# Side-chain swaps in a nanobody against a bacterial thioesterase domain

The starting design was a 113-residue nanobody (VHH) directed at a thioesterase domain-containing protein from the Terrabacteria group.

Target sequence: MYLKRFKDKEIICDYTIFLSKKYSEEYSKSCGYSKRSIDCIHSTELVTLSLKEYLCLEPIPNGSIHVSQEIEIFMPILYETRLLCKVYLDSSKNIRDKRMVMIKTNYFDSNDKLVASSKGTLLVPAS

Starting nanobody sequence: EVQLVESGGGVVQPGGSLRLSCVASRITYGILTMAWYRQTPGNQRDWLATIYSRGETEYADSVKGRFTVSRDNAKNTVYLQMNSLRPEDTALYYCRDKVRDYWGQGTLVTVSS

Folding the sequences together gives this model.
Amino acid sequence: MYLKRFKDKEIICDYTIFLSKKYSEEYSKSCGYSKRSIDCIHSTELVTLSLKEYLCLEPIPNGSIHVSQEIEIFMPILYETRLLCKVYLDSSKNIRDKRMVMIKTNYFDSNDKLVASSKGTLLVPAS
Amino acid sequence: EVQLVESGGGVVQPGGSLRLSCVASRITYGILTMAWYRQTPGNQRDWLATIYSRGETEYADSVKGRFTVSRDNAKNTVYLQMNSLRPEDTALYYCRDKVRDYWGQGTLVTVSS
């Protein structure tokens, strides 16, 4: 019954992520990326940090399929900053014995400005 | 839907202390990230402190060291402990649910001799 307790467009949870330059250097090395601009985070790093925190709160069921992951960056996101992540159930739909779930995360800087948005689509057991 | 009710305001002498409370009701799954603001007449609301869902805290420089924000998730309540109060702390104090974007009606704090 993954996220069944939530209605569409309802807030699931929130958390913060901290965008350390040290982590970014380690992440880039692990992923094979060359060094980037010192001041700005790569979009895949942002999603990776956010998903780590999300999965601690709402683990994905066994047998689930991650269908897609999208991200939109609205402005440069600097290292050594804290972002507030607001996660909500964008939509859900029953499909036979499965359930398609779209989870949207909005990223806010310390000035309450929306700096990025991401959306993950999962196909989970309907059980 | 969400209802936030602040309490604990009153009149106190300079150097005194007050503890404000903000009780959330009509919420599902508890309180999330919460913050305190204050407002004086003719001015915009000033951010004072944030307490994140996992307990981390942040403070405006003007109150750091004097104010402490805390939470009691079982009671759906956040607190603002205000010490070493000064006349310039006189204001209407609001709590805010930063995730659902709800505001309370405020509680008045007056610091005067």

The structures and outcomes below came from a structural model and were not verified by experiment. Nanobody positions are numbered sequentially, without an antibody numbering scheme.

The nanobody sat against several target strands and their adjoining loops. Its CDR1 reached the target's Arg5, Phe6 and Asp14, while CDR2 met Asp14, Thr16, Leu84 and the helical Glu53. CDR3 contacted the target's Ile11, Asp14, Lys86 and Asp112. Each variant was built on and compared with the baseline, the best design up to that point.

## 1. T33H + Y52M + S53D

The binder's Thr33 (CDR1) and Ser53 (CDR2) both hydrogen-bonded to target Asp14, and its Tyr52 (CDR2) rested on target Thr16 and Leu84. The variant was predicted to bind far more weakly. The model could not place it reliably. Replacing both hydroxyls beside Asp14, one with a like-charged carboxylate, was a plausible cause, though the swaps were not tested separately.

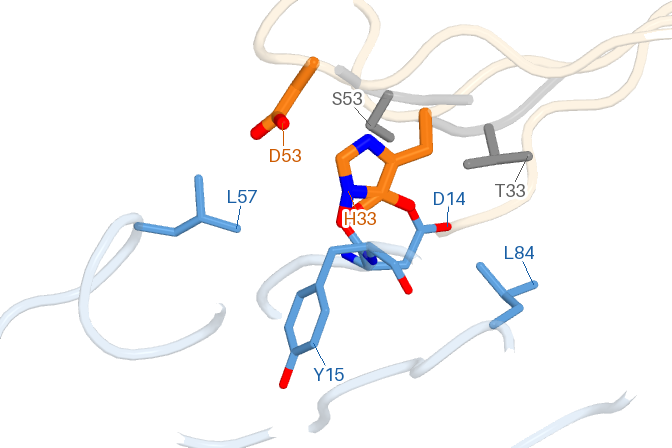
T33H and S53D near target Asp14, Tyr15, Leu57 and Leu84, with old side chains in gray, new ones in orange and target residues in blue. Each close-up shows one of several predicted models, with close polar atoms joined by dashes; the text follows the consensus of the predictions, so the two can differ.

## 2. Y29W + K98N + V99Y

In CDR1, Tyr29 lay against target Arg5 and Phe6 and hydrogen-bonded to the Arg5 backbone. In CDR3, Lys98 made a backbone hydrogen bond to target Lys86 and a salt bridge to Asp112, while Val99 pressed against target Ile11, Asp14 and Lys86.

This combination scored far below the baseline and had no dependable binding geometry. Asparagine could not preserve the salt bridge, and tyrosine may have been too bulky for position 99.

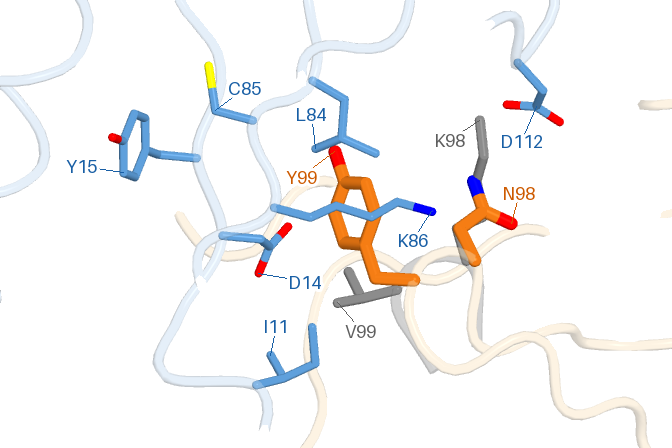
V99Y and K98N, overlaid on the baseline pose, with target Ile11, Asp14, Leu84, Lys86 and Asp112.

## 3. L32M + R96Y + K98R

Leu32 in CDR1 only grazed target Ile11 and Asp14, while Arg96 and Lys98 in CDR3 each formed a salt bridge with target Asp112. The swaps were computed to be unfavorable.

Met32 sat more closely against Ile11 and Asp14, and Arg98 kept the lysine's interactions while reaching target Leu84. Tyr96, however, made little contact with Asp112. The lost charge pair may have outweighed the added packing.

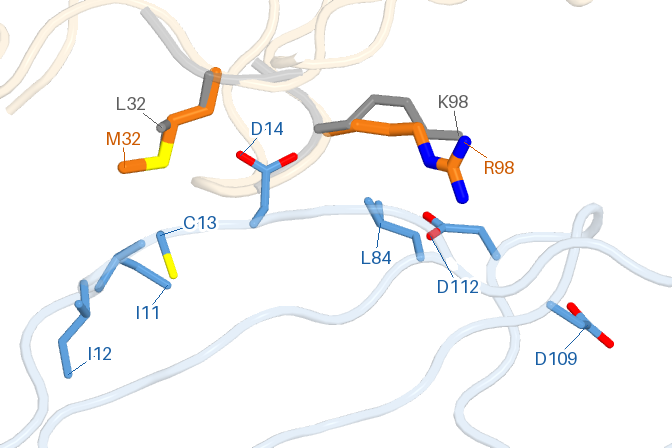
K98R and L32M with target Ile11, Cys13, Asp14, Leu84 and Asp112.

## 4. T33N + K98N

These swaps replaced Thr33, a hydrogen-bond partner of target Asp14, and Lys98, which paired with target Asp112. The variant came out far behind in the prediction, and its placement was uncertain. Asparagine is polar, but it has neither threonine's shape nor lysine's reach and charge, so either swap could have been responsible.

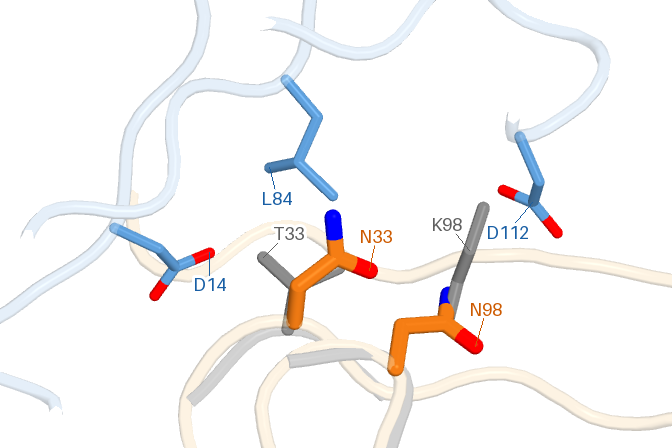
K98N and T33N, overlaid on the baseline pose, with target Asp14, Leu84 and Asp112.

## 5. Y29R + G30R + Y52F

Tyr29 contacted target Arg5 and Phe6, neighboring Gly30 had no consistent partner, and Tyr52 covered target Thr16 and Leu84. Predicted to bind more tightly, this variant became the baseline with all three swaps.

Arg29 kept the tyrosine's contacts and added a salt bridge to target Glu10, although it brought positive charge close to Arg5. Phe52 retained the aromatic packing and extended it to target Arg82, while Arg30 found no stable partner. The new salt bridge or the wider packing could have explained the gain.

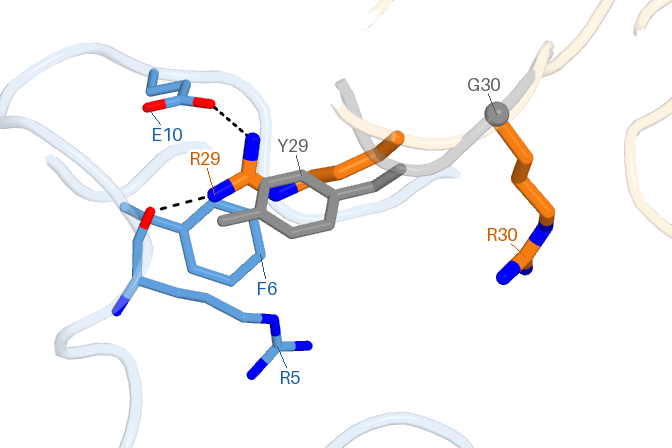
Y29R and G30R with target Arg5, Phe6 and Glu10.

## 6. R54I + R96N

Arg54 in CDR2 formed a salt bridge with target Glu53 and hydrogen-bonded to its backbone, and Arg96 paired with target Asp112. Together the swaps were expected to hurt badly. No reliable complex emerged. Both acidic residues lost an arginine partner at once, so the cost could not be assigned to either site.

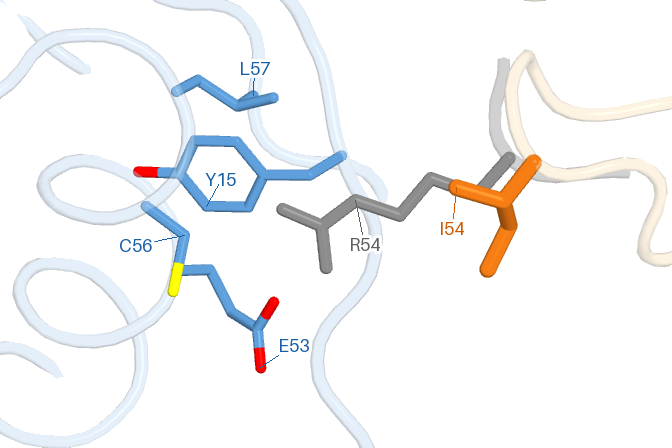
R54I, overlaid on the baseline pose, with target Tyr15, Glu53, Cys56 and Leu57.

## 7. L32K

Leu32 made only light contact with target Ile11 and Asp14. With this single swap, the design scored far below the baseline and lost its well-defined placement. Although Asp14 offered a nearby negative charge, the position probably needed a nonpolar side chain. Partly burying a lysine beside Ile11 would have meant stripping water from its charged tip.

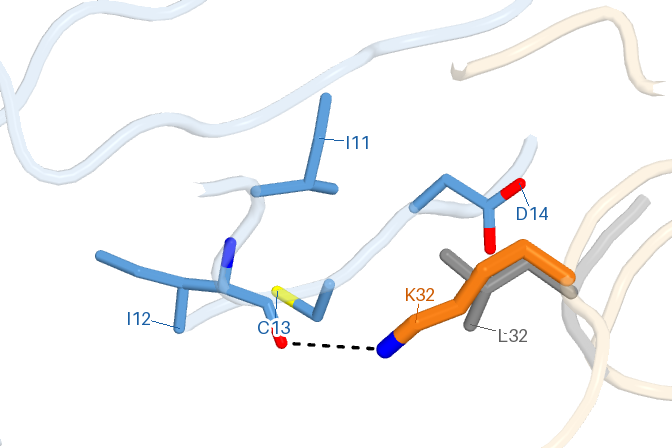
L32K with target Ile11, Ile12, Cys13 and Asp14.

## 8. S53Y + K98F

Ser53 hydrogen-bonded to target Asp14, and Lys98 engaged target Lys86 and Asp112. The computed effect was strongly unfavorable, with no trustworthy arrangement of the two proteins. Phenylalanine had no charge to offer Asp112, and tyrosine probably carried its hydroxyl too far out to stand in for serine.

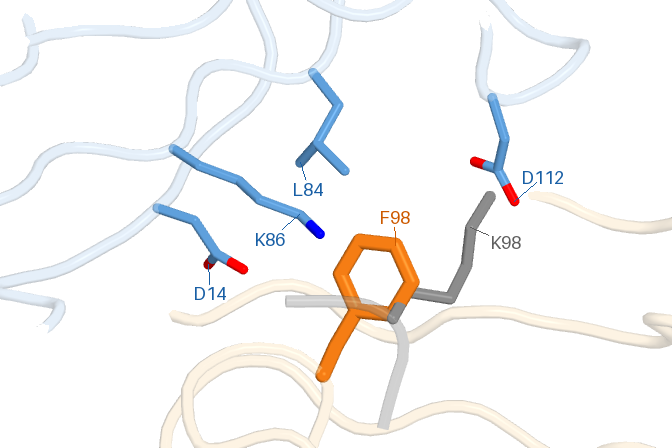
K98F with target Asp14, Leu84, Lys86 and Asp112.

## 9. V99A

Val99 sat against target Ile11, Asp14 and Lys86. The alanine variant came out ahead in the prediction and was carried forward.

Ala99 only brushed those residues and target Tyr88, but other contacts appeared. The binder's Leu32 now packed against target Ile11 and Cys13, and its Arg100 against Ile11. Removing valine's two methyl groups apparently let the surrounding residues settle closer to the target.

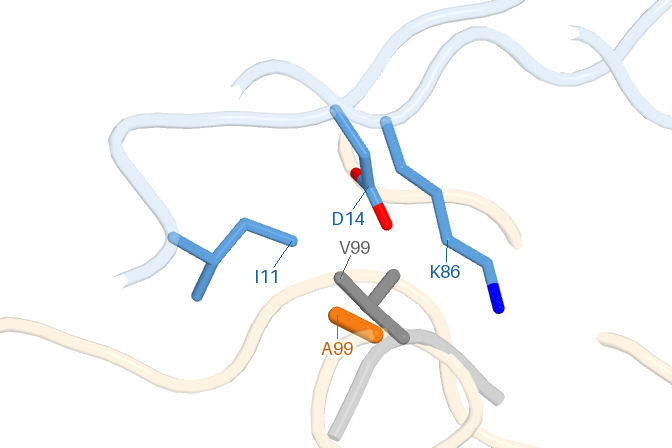
V99A with target Ile11, Asp14 and Lys86.

## 10. R29P + F52D + D101N

Arg29 lay against target Arg5 and Phe6 and hydrogen-bonded to the Arg5 backbone. Phe52 covered target Thr16, Arg82 and Leu84, and Asp101 in CDR3 skimmed target Lys86. The variant was predicted to bind more weakly.

Pro29 kept only the Phe6 contact, Asp52 traded the aromatic packing for a hydrogen bond to Thr16, and Asn101 had no regular partner. The binder's Ser53 gained a bond to the Asp14 backbone and its Lys98 reached Leu84, but these gains evidently did not cover the losses.

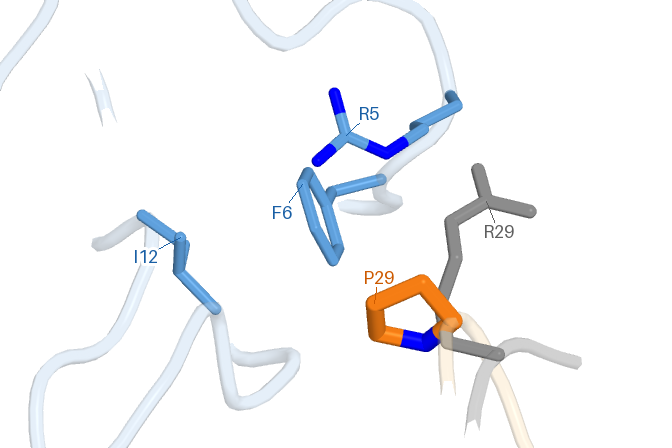
R29P with target Arg5, Phe6 and Ile12.

## 11. T28R + R29Q

Thr28 in CDR1 made marginal contact with target Glu10. Arg29 held target Arg5 and Phe6, with its charge close to that of Arg5. The pair was computed to be favorable, and both swaps joined the baseline.

Arg28 formed a salt bridge with Glu10, hydrogen-bonded to the Arg5 backbone and lay along Glu10 and Lys7, despite the latter's like charge. Gln29 preserved the packing and hydrogen bond at its position without repelling Arg5. Shifting the charge by one residue seemed to suit this mostly basic loop better.

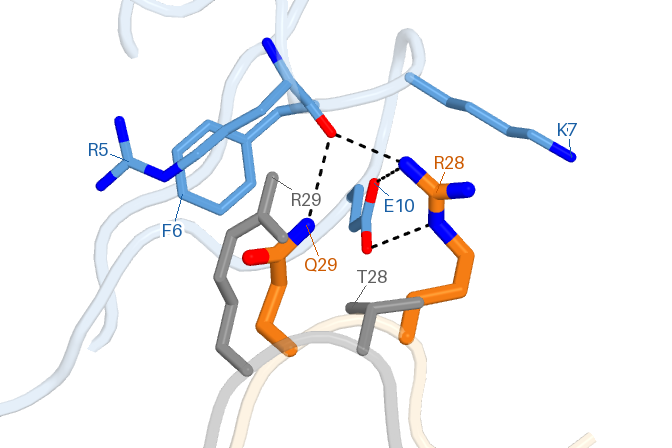
R29Q and T28R with target Arg5, Phe6, Lys7 and Glu10.

## 12. L32R + E58D + A99P

Leu32 now nestled against target Ile11, Cys13 and Asp14. The binder's Glu58 (CDR2) formed a salt bridge with target Arg82, and Ala99 lightly touched target Ile11, Asp14, Lys86 and Tyr88.

The variant fell far behind in the prediction and could not be positioned with confidence. Arg32 echoed the earlier lysine by putting a charge at a packing position, though a shorter acid at 58 or a proline constraining CDR3 could also have contributed.

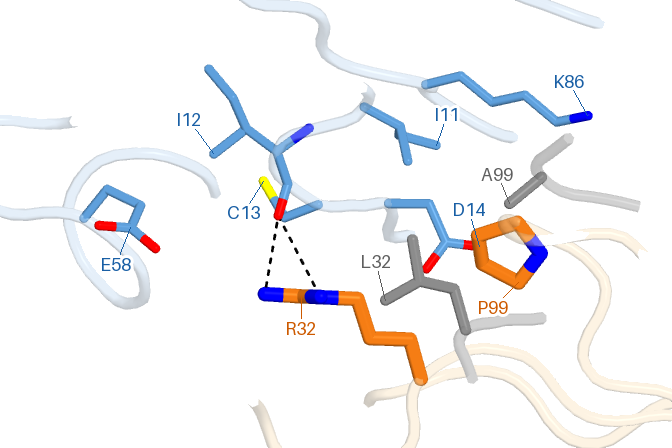
L32R and A99P with target Ile11, Cys13, Asp14 and Lys86.

## 13. R30L + L32I + E58T

Arg30 sat near the like-charged target Arg5, Leu32 packed against target Ile11, Cys13 and Asp14, and the binder's Glu58 paired with target Arg82. These swaps were expected to hurt severely, and the model settled on no clear complex. Threonine could not form the salt bridge, and isoleucine, which branches nearer the backbone, may have fitted poorly at 32. Any benefit from removing the charge at 30 was hidden.

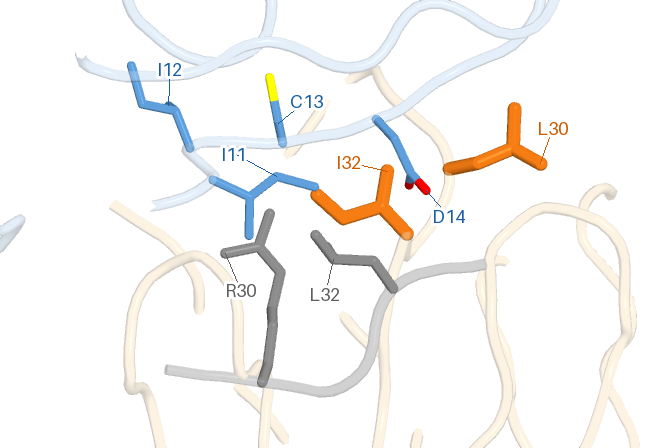
L32I and R30L with target Ile11, Ile12, Cys13 and Asp14.

## 14. R54Q

Arg54 formed a salt bridge with target Glu53. The glutamine variant scored about level with the baseline and was not kept. Gln54 gave up the bridge and only grazed target Asp14, Tyr15 and Leu57, suggesting that this charge pair contributed little. That made R96N the likelier problem in variant 6, although isoleucine at 54 was never tested alone.

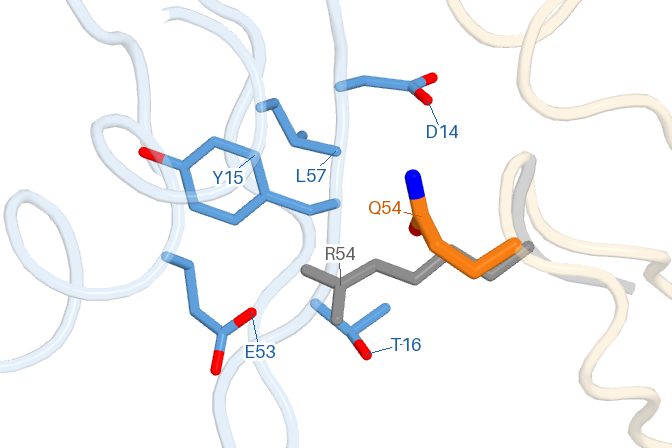
R54Q with target Asp14, Tyr15, Glu53 and Leu57.

## 15. R28T + Q29R + E58A

Arg28 engaged target Arg5, Lys7 and Glu10, Gln29 held target Arg5 and Phe6, and the binder's Glu58 paired with target Arg82. The variant scored below the baseline.

Thr28 made just a hydrogen bond to Glu10, and Ala58 lost contact with the target. Arg29 stayed on Phe6 and formed a salt bridge with the target's own Glu58, but it again sat close to the charge of Arg5. Neither 28 nor 29 bonded to the Arg5 backbone any longer, which may have added to the cost of losing the Glu10 and Arg82 bridges.

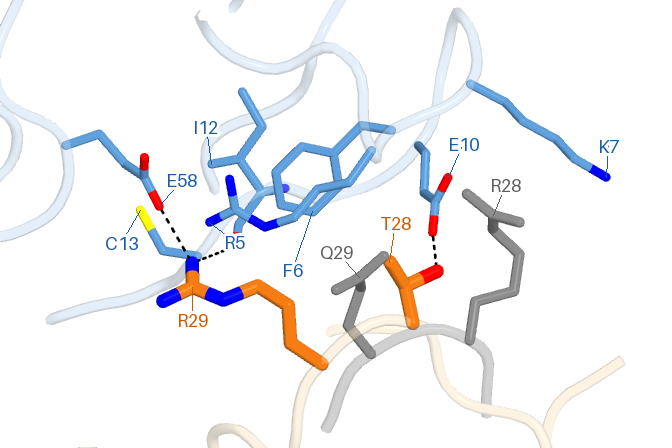
Q29R and R28T with target Arg5, Phe6, Lys7, Glu10 and Glu58.

## 16. S53P + E58D

Ser53 hydrogen-bonded to target Asp14, and the binder's Glu58 reached target Arg82. The variant was predicted to bind more weakly.

Pro53 had no hydrogen-bond donor and hardly met Asp14, while Asp58 seemed too short to hold Arg82. The binder's Leu32 also lost its packing against Asp14, and Phe52 came away from target Leu84, suggesting a wider loosening of the fit.

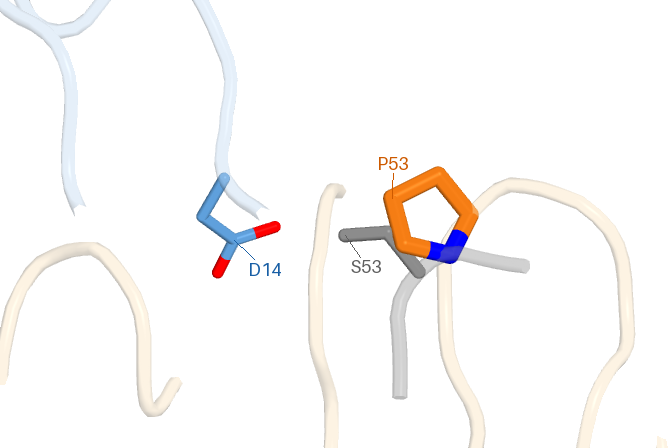
S53P with target Asp14.

## 17. A99I

Ala99 rested lightly near target Ile11, Asp14, Lys86 and Tyr88. Isoleucine here was computed to be highly unfavorable.

Ile99 packed against Ile11, Asp14, Leu84 and Lys86, but the binder's Leu32 lost its packing against Cys13 and Asp14, and its Arg100 left Ile11. As with valine, the larger side chain apparently made its own contacts while holding other residues away from the target.

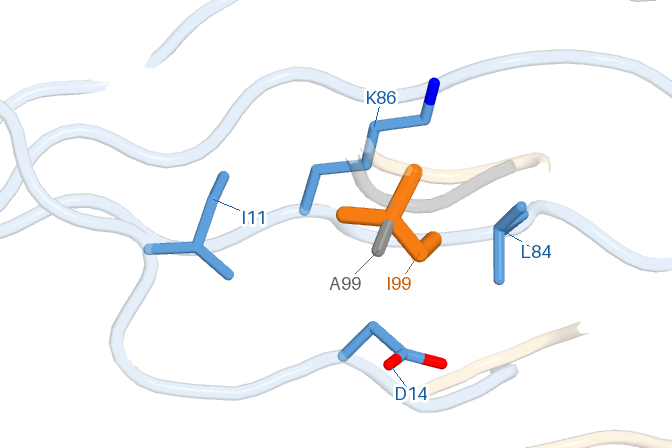
A99I with target Ile11, Asp14, Leu84 and Lys86.

## The best design and what the target wants

Variant 11 was the best overall, carrying T28R + Y29Q + G30R + Y52F + V99A relative to the start. It was predicted to bind far more tightly than the starting design, with a confidently modelled interface.

Final nanobody sequence: EVQLVESGGGVVQPGGSLRLSCVASRIRQRILTMAWYRQTPGNQRDWLATIFSRGETEYADSVKGRFTVSRDNAKNTVYLQMNSLRPEDTALYYCRDKARDYWGQGTLVTVSS

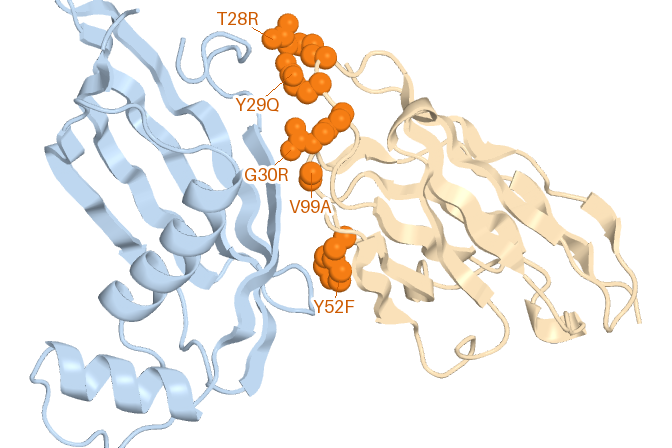
The final complex, with the target in pale blue, the binder in pale orange and side chains that differ from the start as orange spheres.

The clearest predictions, from single swaps, concerned the area around target Ile11, Cys13 and Asp14. They favored a small residue at binder position 99, where alanine beat both valine and isoleucine, and nonpolar leucine over lysine at 32. Arginine at 54 appeared replaceable by glutamine.

The other preferences rested on combined swaps and were less certain. The predictions favored the small hydroxyl side chains of binder Thr33 and Ser53 for target Asp14, and positive charges at 96 and 98 for target Asp112. They also favored an aromatic ring at 52 over target Thr16 and Leu84, and glutamate at 58, long enough to reach target Arg82. In CDR1, the preferred arrangement was arginine at 28 for target Glu10, with neutral glutamine at 29 against target Arg5 and Phe6. Arg30 had no demonstrated benefit of its own.

The changes to avoid, according to the predictions, were added bulk at 99, a positive charge at 32, and loss of the binder's partners for Asp14 and Asp112.